Engineer: A helical histidine, ringed by binder aromatics and aspartates, sits at the heart of this site on the Arabidopsis F-box protein SKIP19.

The target is: MASSSSPPAAMEVGESTNWTELPPELTSAILHRLGAIEILENAQKVCRSWRRVCKDPSMWRKIDMHNLGDLDDMDYNLEIMCRHAVDRSQGGLVDIGIWYFGTVDLLNYIAHRSSNLRSLRLIRCSQITDDGFVEAVVKLPLEELELSYCSFSVESLRVVGQCCLNMKTLKLNKHPQKENDDDALAIAETMPKLRHLQLCGNGLSDTGLNAILDNCSNLEHLDLRRCFNVNLVGDLQKRCFESVKVVRHPNDSIHDIDIGSSEDEDPYDFSDIDLMSGDDDFEGYYDFSGASDFSDYDQFDF

The starting nanobody is: QVQLQESGGGLVQAGGSLRLSCAASGREFDYYAMGWYRQAPGKEREFVATISSGGSTYYADSVKGRFTISRDNAKNTVYLQMNSLKPEDTAVYYCAADWDTSYEDYDYWGQGTQVTVSS

Here is the predicted structure of the unmutated complex.
């Protein structure tokens, strides 16, 4: 007896399309766009063909645990679900994103089973200690790291840069900070191979930015949105323009960054963002990138 | 580290009873479907019984009325009560678990426990 026949919430099942009869290649393409929660709770229950695809380890090379942070309202435990998803990867996990529920124990579980992990994204994971984070990640061959709205020290960042020698992409997003160059200096000192850097809300000054430009000579994309202690004009603007293919400016719109955390109970917060971004004034001035790596920044072009 | 460990197998005369247990460790299995499969020598593994995370039970036709699957989430354990055993029930019995599904191709499997029913 089949369990629930409800189609996944993220997938459209229309009267003109019988999703259960699609060729396996199309089924795989559709299901690759889903996050782990949607796969485990819904997509794998649709039919035997979809279940076979959902259980293929190749579907779990990238795990997306995006959620709205309403953990107490769910009928399932996201940490346990995440461990299950990691098990399905059978050691082939290369990219994982975790929102809210990350813990040191979960990071260790992932690190011990995913020796080829290249990309780790932690968003609003407040339960991870500096020591636990460092111990878990310094043995991983990371090339991409995101720490968004997490409270890690600059010393933790420095150790990660010293140990993860092939870091190419760093996203270190914070609520707007007072002037402080510590992160910028740690990045400049330890991550010379960076190609993509996002520092939304960082407290760096022109001094910190110059240190990054001095030491990260491979930098192609630089996102300085809400870095209100950088004055990107004159010689510094020329330096960025000549060294970096794509630059997002301190007052550019951050609508794309807030989408995953969007709460519409306070429209004034969006008004402040629009006012601070000044995107009406600068769109044409800053959009000169025709570089081949622009596609890596599609998530930033909102 | 997920482990499923079966116990309770052994030799029994036809018409007798056995109770199999499967202790799960490494995480809470409340969110999992759990089931029993068996494999006789020279045959493919076949479904016996499953119990969903919500407690719904399903049985192969060959065991309906004789076997009962149950779970105790507090002990992280699933059971198979096997009554009116027949020689045809002789097999290695495997415990299995997967995320809230009642179908075959479970992600986690135990080592198996031998059940032998003598005529």
């Amino acid at each position: 007896m089949a369990s629930s026949s409800s189609p996944p919430a993220a997938m459209e099942v229309g009267e003109s399309t019988n999703w259960t009869e699609l060729p396996p290649e199309l089924t795989s393409a559709i299901l690759h766009r889903l996050g782990a929660i949607e796969i485990l709770e819904n997509a794998q229950k649709v039919c035997r063909s979809w279940r076979r695809v959902c259980k293929d380890p190749s579907m779990w090379r990238k795990i997306d645990m995006h959620n709205l942070g309403d953990l107490d309202d769910m009928d399932y435990n996201l940490e346990i679900m995440c461990r299950h998803a990691v098990d399905r990867s059978q050691g082939g996990l290369v990219d994982i994103g975790i929102w809210y529920f990350g813990t040191v124990d979960l990071l260790n579980y992932i690190a011990h089973r995913s020796s080829n992990l290249r990309s780790l994204r932690l968003i609003r994971c407040s339960q991870i200690t500096d020591d636990g984070f460092v111990e878990a990640v310094v043995k991983l061959p990371l090339e991409e790291l995101e720490l968004s709205y997490c409270s890690f020290s600059v010393e933790s960042l420095r150790v990660v840069g010293q140990c993860c020698l092939n870091m190419k992409t760093l996203k270190l997003n914070k609520h707007p900070q007072k002037e402080n160059d510590d992160d910028a200096l740690a990045i400049a000192e330890t991550m010379p191979k960076l190609r993509h850097l996002q520092l939304c809300g960082n407290g760096l000054s022109d001094t910190g930015l110059n240190a990054i430009l001095d030491n990260c000579s491979n930098l192609e994309h630089l996102d300085l949105r809400r870095c209100f202690n950088v004055n990107l004009v004159g010689d510094l603007q020329k330096r960025c323009f000549e060294s970096v293919k794509v630059v997002r400016h301190p007052n550019d719109s951050i609508h794309d960054i807030d989408i995953g955390s969007s709460e519409d109970e306070d429209p004034y917060d969006f008004s402040d963002i629009d006012l601070m971004s000044g995107d009406d004034d600068f769109e044409g001035y800053y959009d000169f990138s025709g570089a081949s790596d622009f596609s890596d920044y599609d998530q930033f072009d909102f | 580290q997920v482990q499923l460990q079966e116990s309770g197998g052994g030799l029994v005369q036809a018409g007798g009873s056995l109770r199999l247990s499967c202790a799960a460790s490494g995480r809470e299995f409340d969110y999992y479907a759990m089931g029993w499969y068996r494999q006789a020598p020279g045959k493919e593994r076949e479904f016996v019984a499953t119990i969903s995370s919500g407690g719904s039970t399903y049985y192969a036709d060959s065991v309906k009325g004789r076997f009962t699957i149950s779970r105790d989430n507090a002990k992280n354990t699933v059971y198979l009560q096997m009554n009116s055993l027949k020689p045809e029930d002789t097999a290695v019995y495997y415990c299995a678990a997967d995320w809230d599904t009642s179908y075959e191709d479970y992600d986690y499997w135990g080592q198996g426990t031998q059940v032998t029913v003598s005529s």

Analyst: Every structure and outcome here is computed rather than measured. Numbering is sequential along each chain, with no antibody scheme. That histidine, target His84, meets binder Tyr32, Asp98, Trp99, Asp107 and Tyr108.

Engineer: How would p.Ser53Arg/p.Tyr58Asn/p.Thr101Ser/p.Glu104Asp fare against the start? In CDR2, Ser53 and Tyr58 lack stable contacts. In CDR3, Thr101 grazes target Arg51 and Glu104 pairs with target Arg48.

Analyst: Likely better, and it becomes the running best. The pose shifts, Arg53 forms a salt bridge with target Glu41, and Asp104 keeps the Arg48 pairing. The added bridge plausibly helps, though no substitution is isolated.

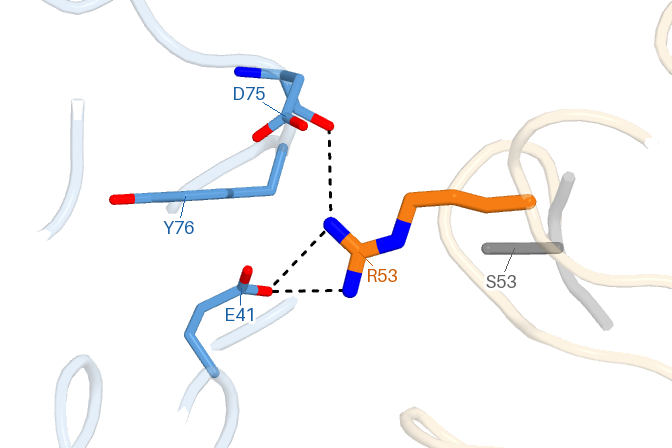
Binder p.Ser53Arg near target Glu41, Asp75 and Tyr76, with the old side chain gray, the new orange and target residues blue. These views use one predicted model apiece and draw its polar contacts as dashes; the description keeps to bonds found in a majority of the models.

Engineer: Would p.Gly26Glu/p.Asp104Glu/p.Tyr106Phe be a gain or a loss? CDR1's Gly26 has no lasting partner, Asp104 pairs with target Arg48, and CDR3's Tyr106 brushes target Arg51 and Lys55.

Analyst: Neither is predicted. Glu26 stays free, Glu104 keeps the bridge and Phe106 brushes the same residues, suggesting the tyrosine hydroxyl adds little.

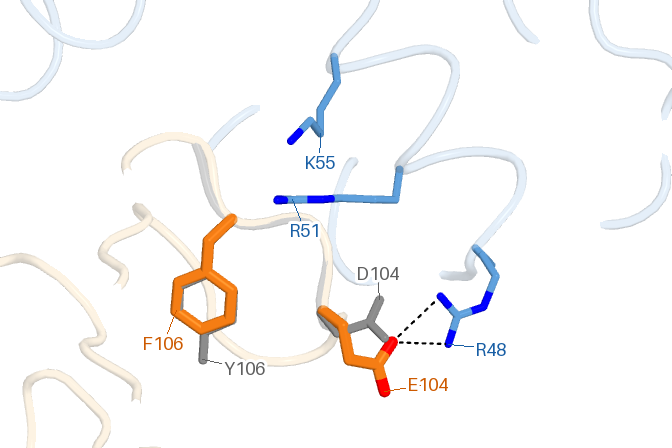
Binder p.Asp104Glu/p.Tyr106Phe with target Arg48, Arg51 and Lys55.

Engineer: Would p.Gly26Glu/p.Tyr103Trp/p.Asp104Glu raise or lower predicted binding? CDR3's Tyr103 lies against target Lys45, Cys47, Arg48 and Arg51, hydrogen-bonding to the Cys47 and Arg48 backbone.

Analyst: It would likely leave modelled binding unchanged. Trp103 retains most of that packing and bonds to the backbone of target Gln44, while Glu104 only skims Arg48. Either aromatic seems to fit.

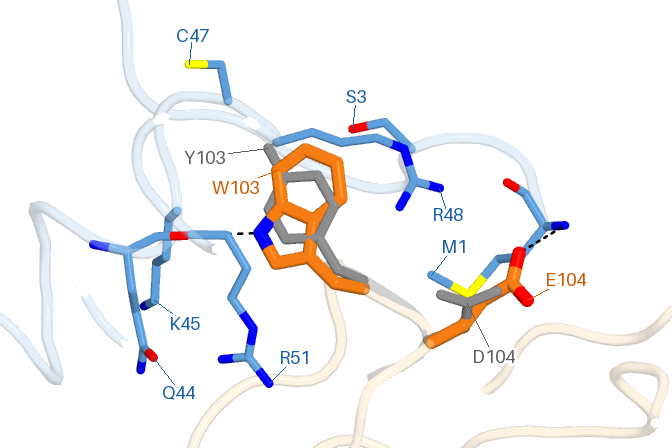
Binder p.Tyr103Trp/p.Asp104Glu with target Gln44, Lys45, Cys47, Arg48 and Arg51.

Engineer: With p.Gly26Glu alone, replacing that unengaged glycine, is computed binding increased, decreased or unchanged?

Analyst: Unchanged, in the prediction. Glu26 finds no partner, which may be why. Elsewhere, binder Tyr103 and Asp104 lose their bonds to target Arg48 and meet target Phe300.

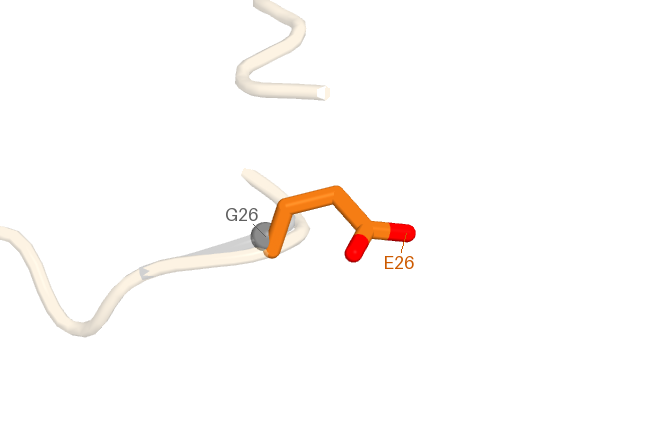
Binder p.Gly26Glu, with the old binder overlaid on the new pose and no target residue near enough to draw.

Engineer: Does p.Glu28Ala/p.Ser102Trp favour or disfavour modelled binding? CDR1's Glu28 grazes target Ile80, and CDR3's Ser102 grazes target Lys45.

Analyst: It is predicted to do neither. Ala28 stays marginal and Trp102 rests on Lys45. Binder Arg27 and Tyr31 lose their packing against Ile80, possibly offsetting the added surface.

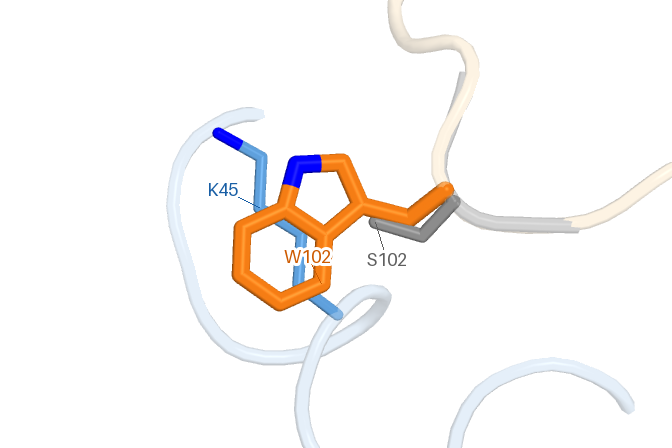
Binder p.Ser102Trp with target Lys45.

Engineer: How would p.Glu28Arg fare, reversing the charge beside target Ile80?

Analyst: Likely slightly better, and it is carried forward. Arg28 still only grazes Ile80, so the contacts don't explain the gain.

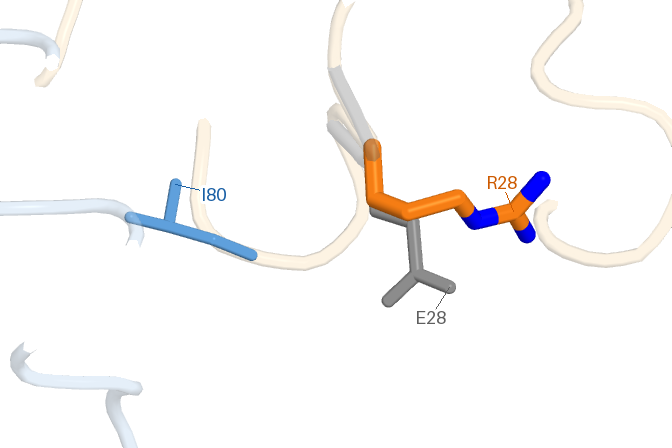
Binder p.Glu28Arg with target Ile80.

Engineer: Is p.Gly26Glu/p.Ser101Thr a gain or a loss? Neither old residue holds a target contact.

Analyst: A predicted loss. Glu26 bridges to target Arg113 and Thr101 stays free. Packing disappears between binder Trp99 and target His84, binder Tyr31 and target Asp75, and binder Arg27 and target Ile80. Those losses may outweigh a peripheral salt bridge.

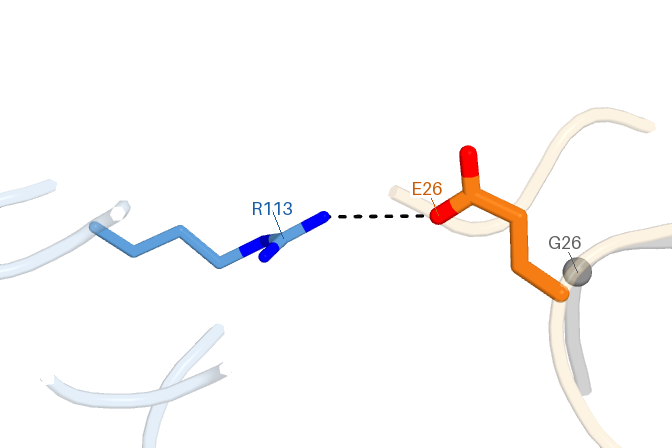
Binder p.Gly26Glu with target Arg113.

Engineer: Should p.Ala33Thr/p.Ser101Thr/p.Asp104Glu raise or lower predicted binding? Ala33, in CDR1, and Ser101 are unengaged, and Asp104 now just skims target Arg48.

Analyst: Neither, most likely. Thr33 stays free, Thr101 hydrogen-bonds to target Arg51 and Glu104 bridges to Arg48. Binder Tyr103 loses its bonds to the target backbone, so the changes may cancel.

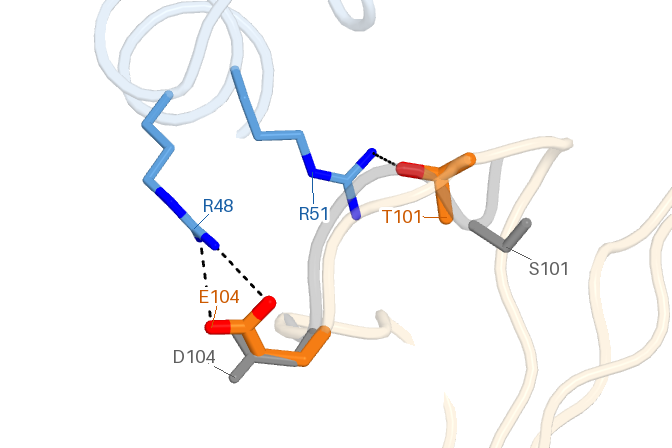
Binder p.Ser101Thr/p.Asp104Glu with target Arg48 and Arg51.

Engineer: How would you classify p.Arg28Glu/p.Ser102Pro? The old residues lightly touch target Ile80 and Lys45, respectively.

Analyst: Modelled binding is unchanged. Glu28 remains marginal. Pro102 settles against Lys45 while binder Asp100 stops packing there, perhaps an even trade.

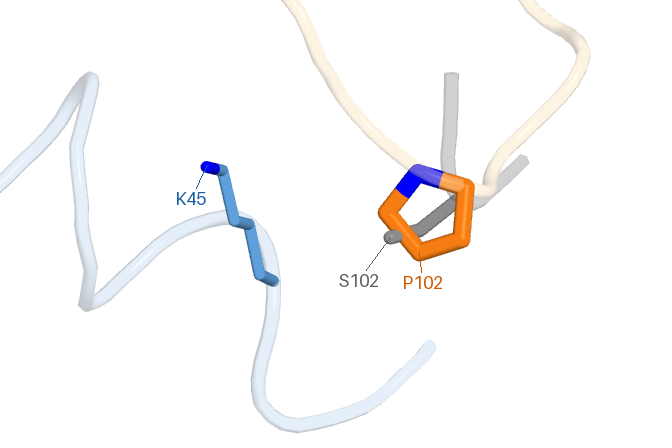
Binder p.Ser102Pro with target Lys45.

Engineer: Does p.Ser101Thr/p.Ser102Pro/p.Asp104Glu/p.Tyr106Phe favour or disfavour computed binding? Ser101 is free, while the others brush target Lys45, Arg48, Arg51 and Lys55.

Analyst: It slightly favours predicted binding and becomes the running best. Thr101 packs against and hydrogen-bonds to Arg51, Pro102 rests on Lys45, and binder Asp100 gains a bridge to that lysine. Glu104 has no stable partner and Phe106 remains marginal. Proline and branched threonine may stiffen the loop together, but no single substitution can take the credit.

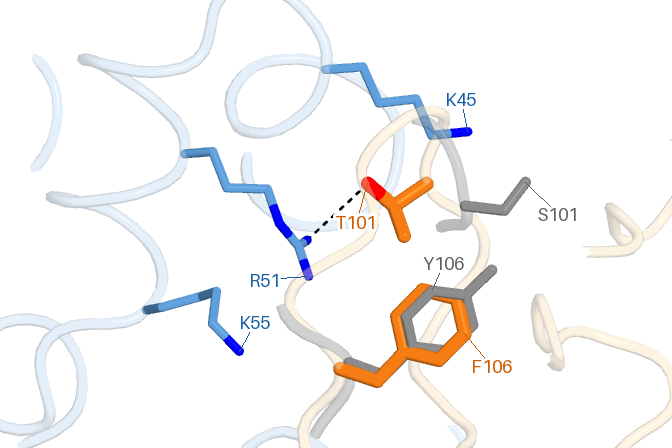
Binder p.Ser101Thr/p.Tyr106Phe with target Lys45, Arg51 and Lys55.

Engineer: How would p.Arg28Glu/p.Asp30Lys fare against that? Arg28 grazes target Ile80, and CDR1's Asp30 is unengaged.

Analyst: Likely on par. Contacts stay the same, suggesting these charges matter little in this combination.

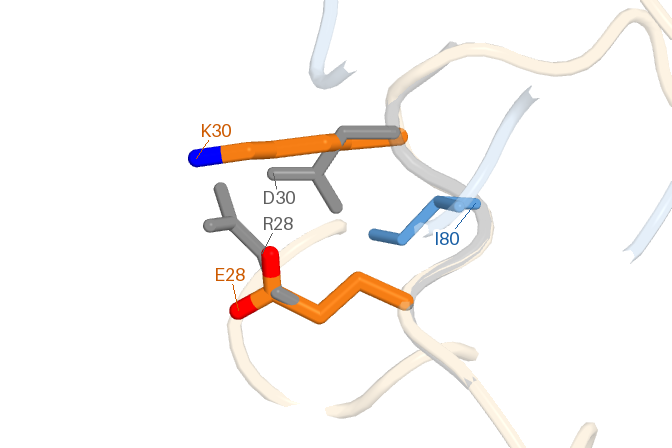
Binder p.Arg28Glu/p.Asp30Lys with target Ile80.

Engineer: Is p.Gly26Glu/p.Arg28Glu a gain or a loss, replacing the free glycine and that same arginine?

Analyst: Neither is expected. Glu26 bridges to target Arg83, and Glu28 grazes target Ile80. A bridge at the rim may scarcely repay the cost of shedding water.

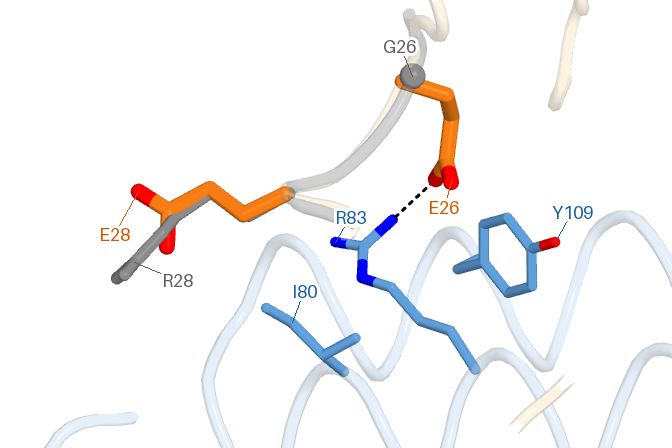
Binder p.Gly26Glu/p.Arg28Glu with target Ile80, Arg83 and Tyr109.

Engineer: Would p.Asp30Lys/p.Ala33Thr, at two positions without lasting contacts, raise or lower predicted binding?

Analyst: Probably neither. Both remain free. Binder Arg27 gives up its bonds to target Asp87 and Tyr109 for a bridge to target Glu79, suggesting this edge accepts different arrangements.

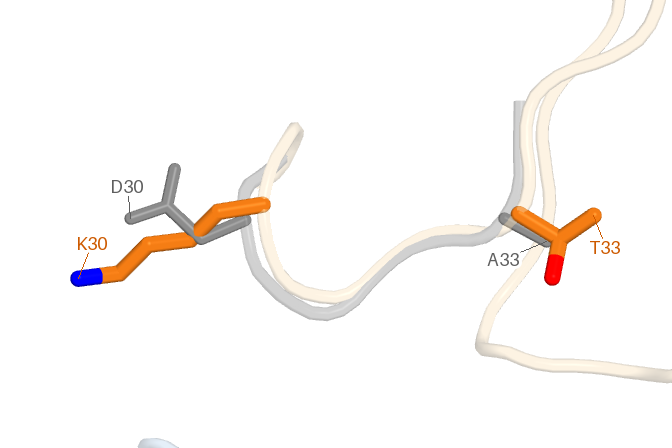
Binder p.Asp30Lys/p.Ala33Thr, with no target residue near enough to draw.

Engineer: Is predicted binding increased, decreased or unchanged with p.Gly26Glu/p.Ala33Thr/p.Ser56Thr? None of the old residues, including CDR2's Ser56, engages the target.

Analyst: Unchanged, as modelled. Both threonines stay free, while Glu26 pairs with target Arg83 and lies against target Tyr109. Again, rim contacts appear to add little.

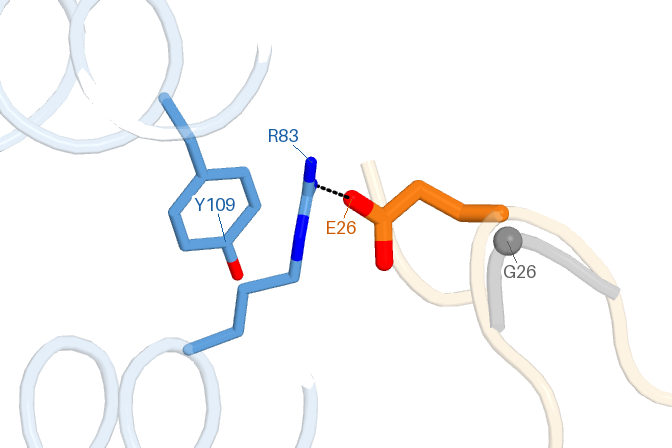
Binder p.Gly26Glu with target Arg83 and Tyr109.

Engineer: Does p.Asp105Glu favour or disfavour modelled binding? CDR3's Asp105 packs against target Arg51 and Lys55, makes backbone hydrogen bonds with both, and bridges to Arg51.

Analyst: It is expected to do neither. Glu105 loses the packing and bridge but keeps the backbone bonds, which may be what matters here.

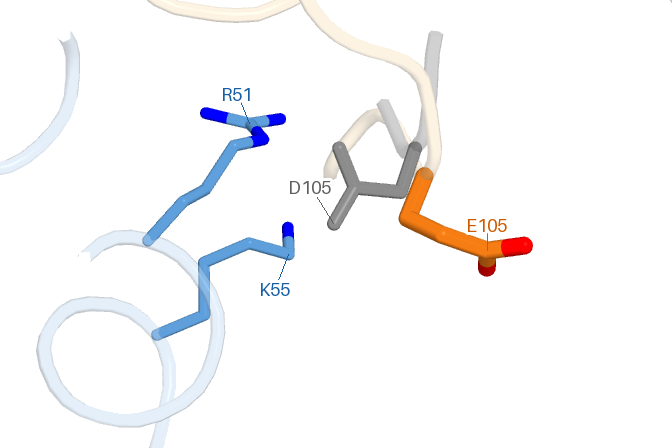
Binder p.Asp105Glu with target Arg51 and Lys55.

Engineer: Which design is best overall?

Analyst: The one carrying p.Glu28Arg/p.Ser53Arg/p.Tyr58Asn/p.Ser102Pro/p.Tyr106Phe, with Thr101 and Glu104 restored. It is predicted to be far better than the start, with a confidently modelled interface.

Its sequence is: QVQLQESGGGLVQAGGSLRLSCAASGRRFDYYAMGWYRQAPGKEREFVATISRGGSTNYADSVKGRFTISRDNAKNTVYLQMNSLKPEDTAVYYCAADWDTPYEDFDYWGQGTQVTVSS

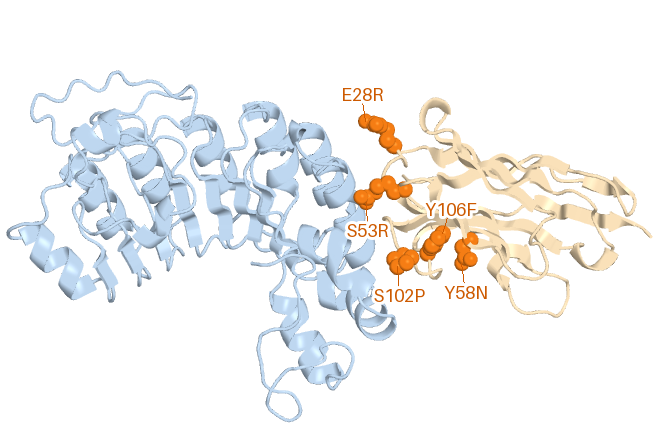
The final complex, with the target pale blue, the binder pale orange and side chains differing from the start as orange spheres.

Engineer: What does this target want from a binder?

Analyst: The predictions favour an aromatic core flanked by acids. Binder Trp99 covers target Leu40, Tyr76, Ile80, Met81 and His84, supported by binder Tyr31, Tyr32 and Tyr108. Binder Asp98 and Asp107 pair with target Lys55 and Arg88, binder Asp100 with target Lys45, and binder Arg27 with target Asp87. These positions are never substituted, so their importance is inferred from contacts.

The favoured combinations add binder Arg53 opposite target Glu41, and binder Thr101 and Pro102 against target Arg51 and Lys45. Arginine at binder position 28 offers at most a slight edge. Position 103 accepts tyrosine or tryptophan, and 104 and 105 accept either acid. The predictions do not favour chasing rim salt bridges from position 26, especially at the expense of aromatic packing on target His84.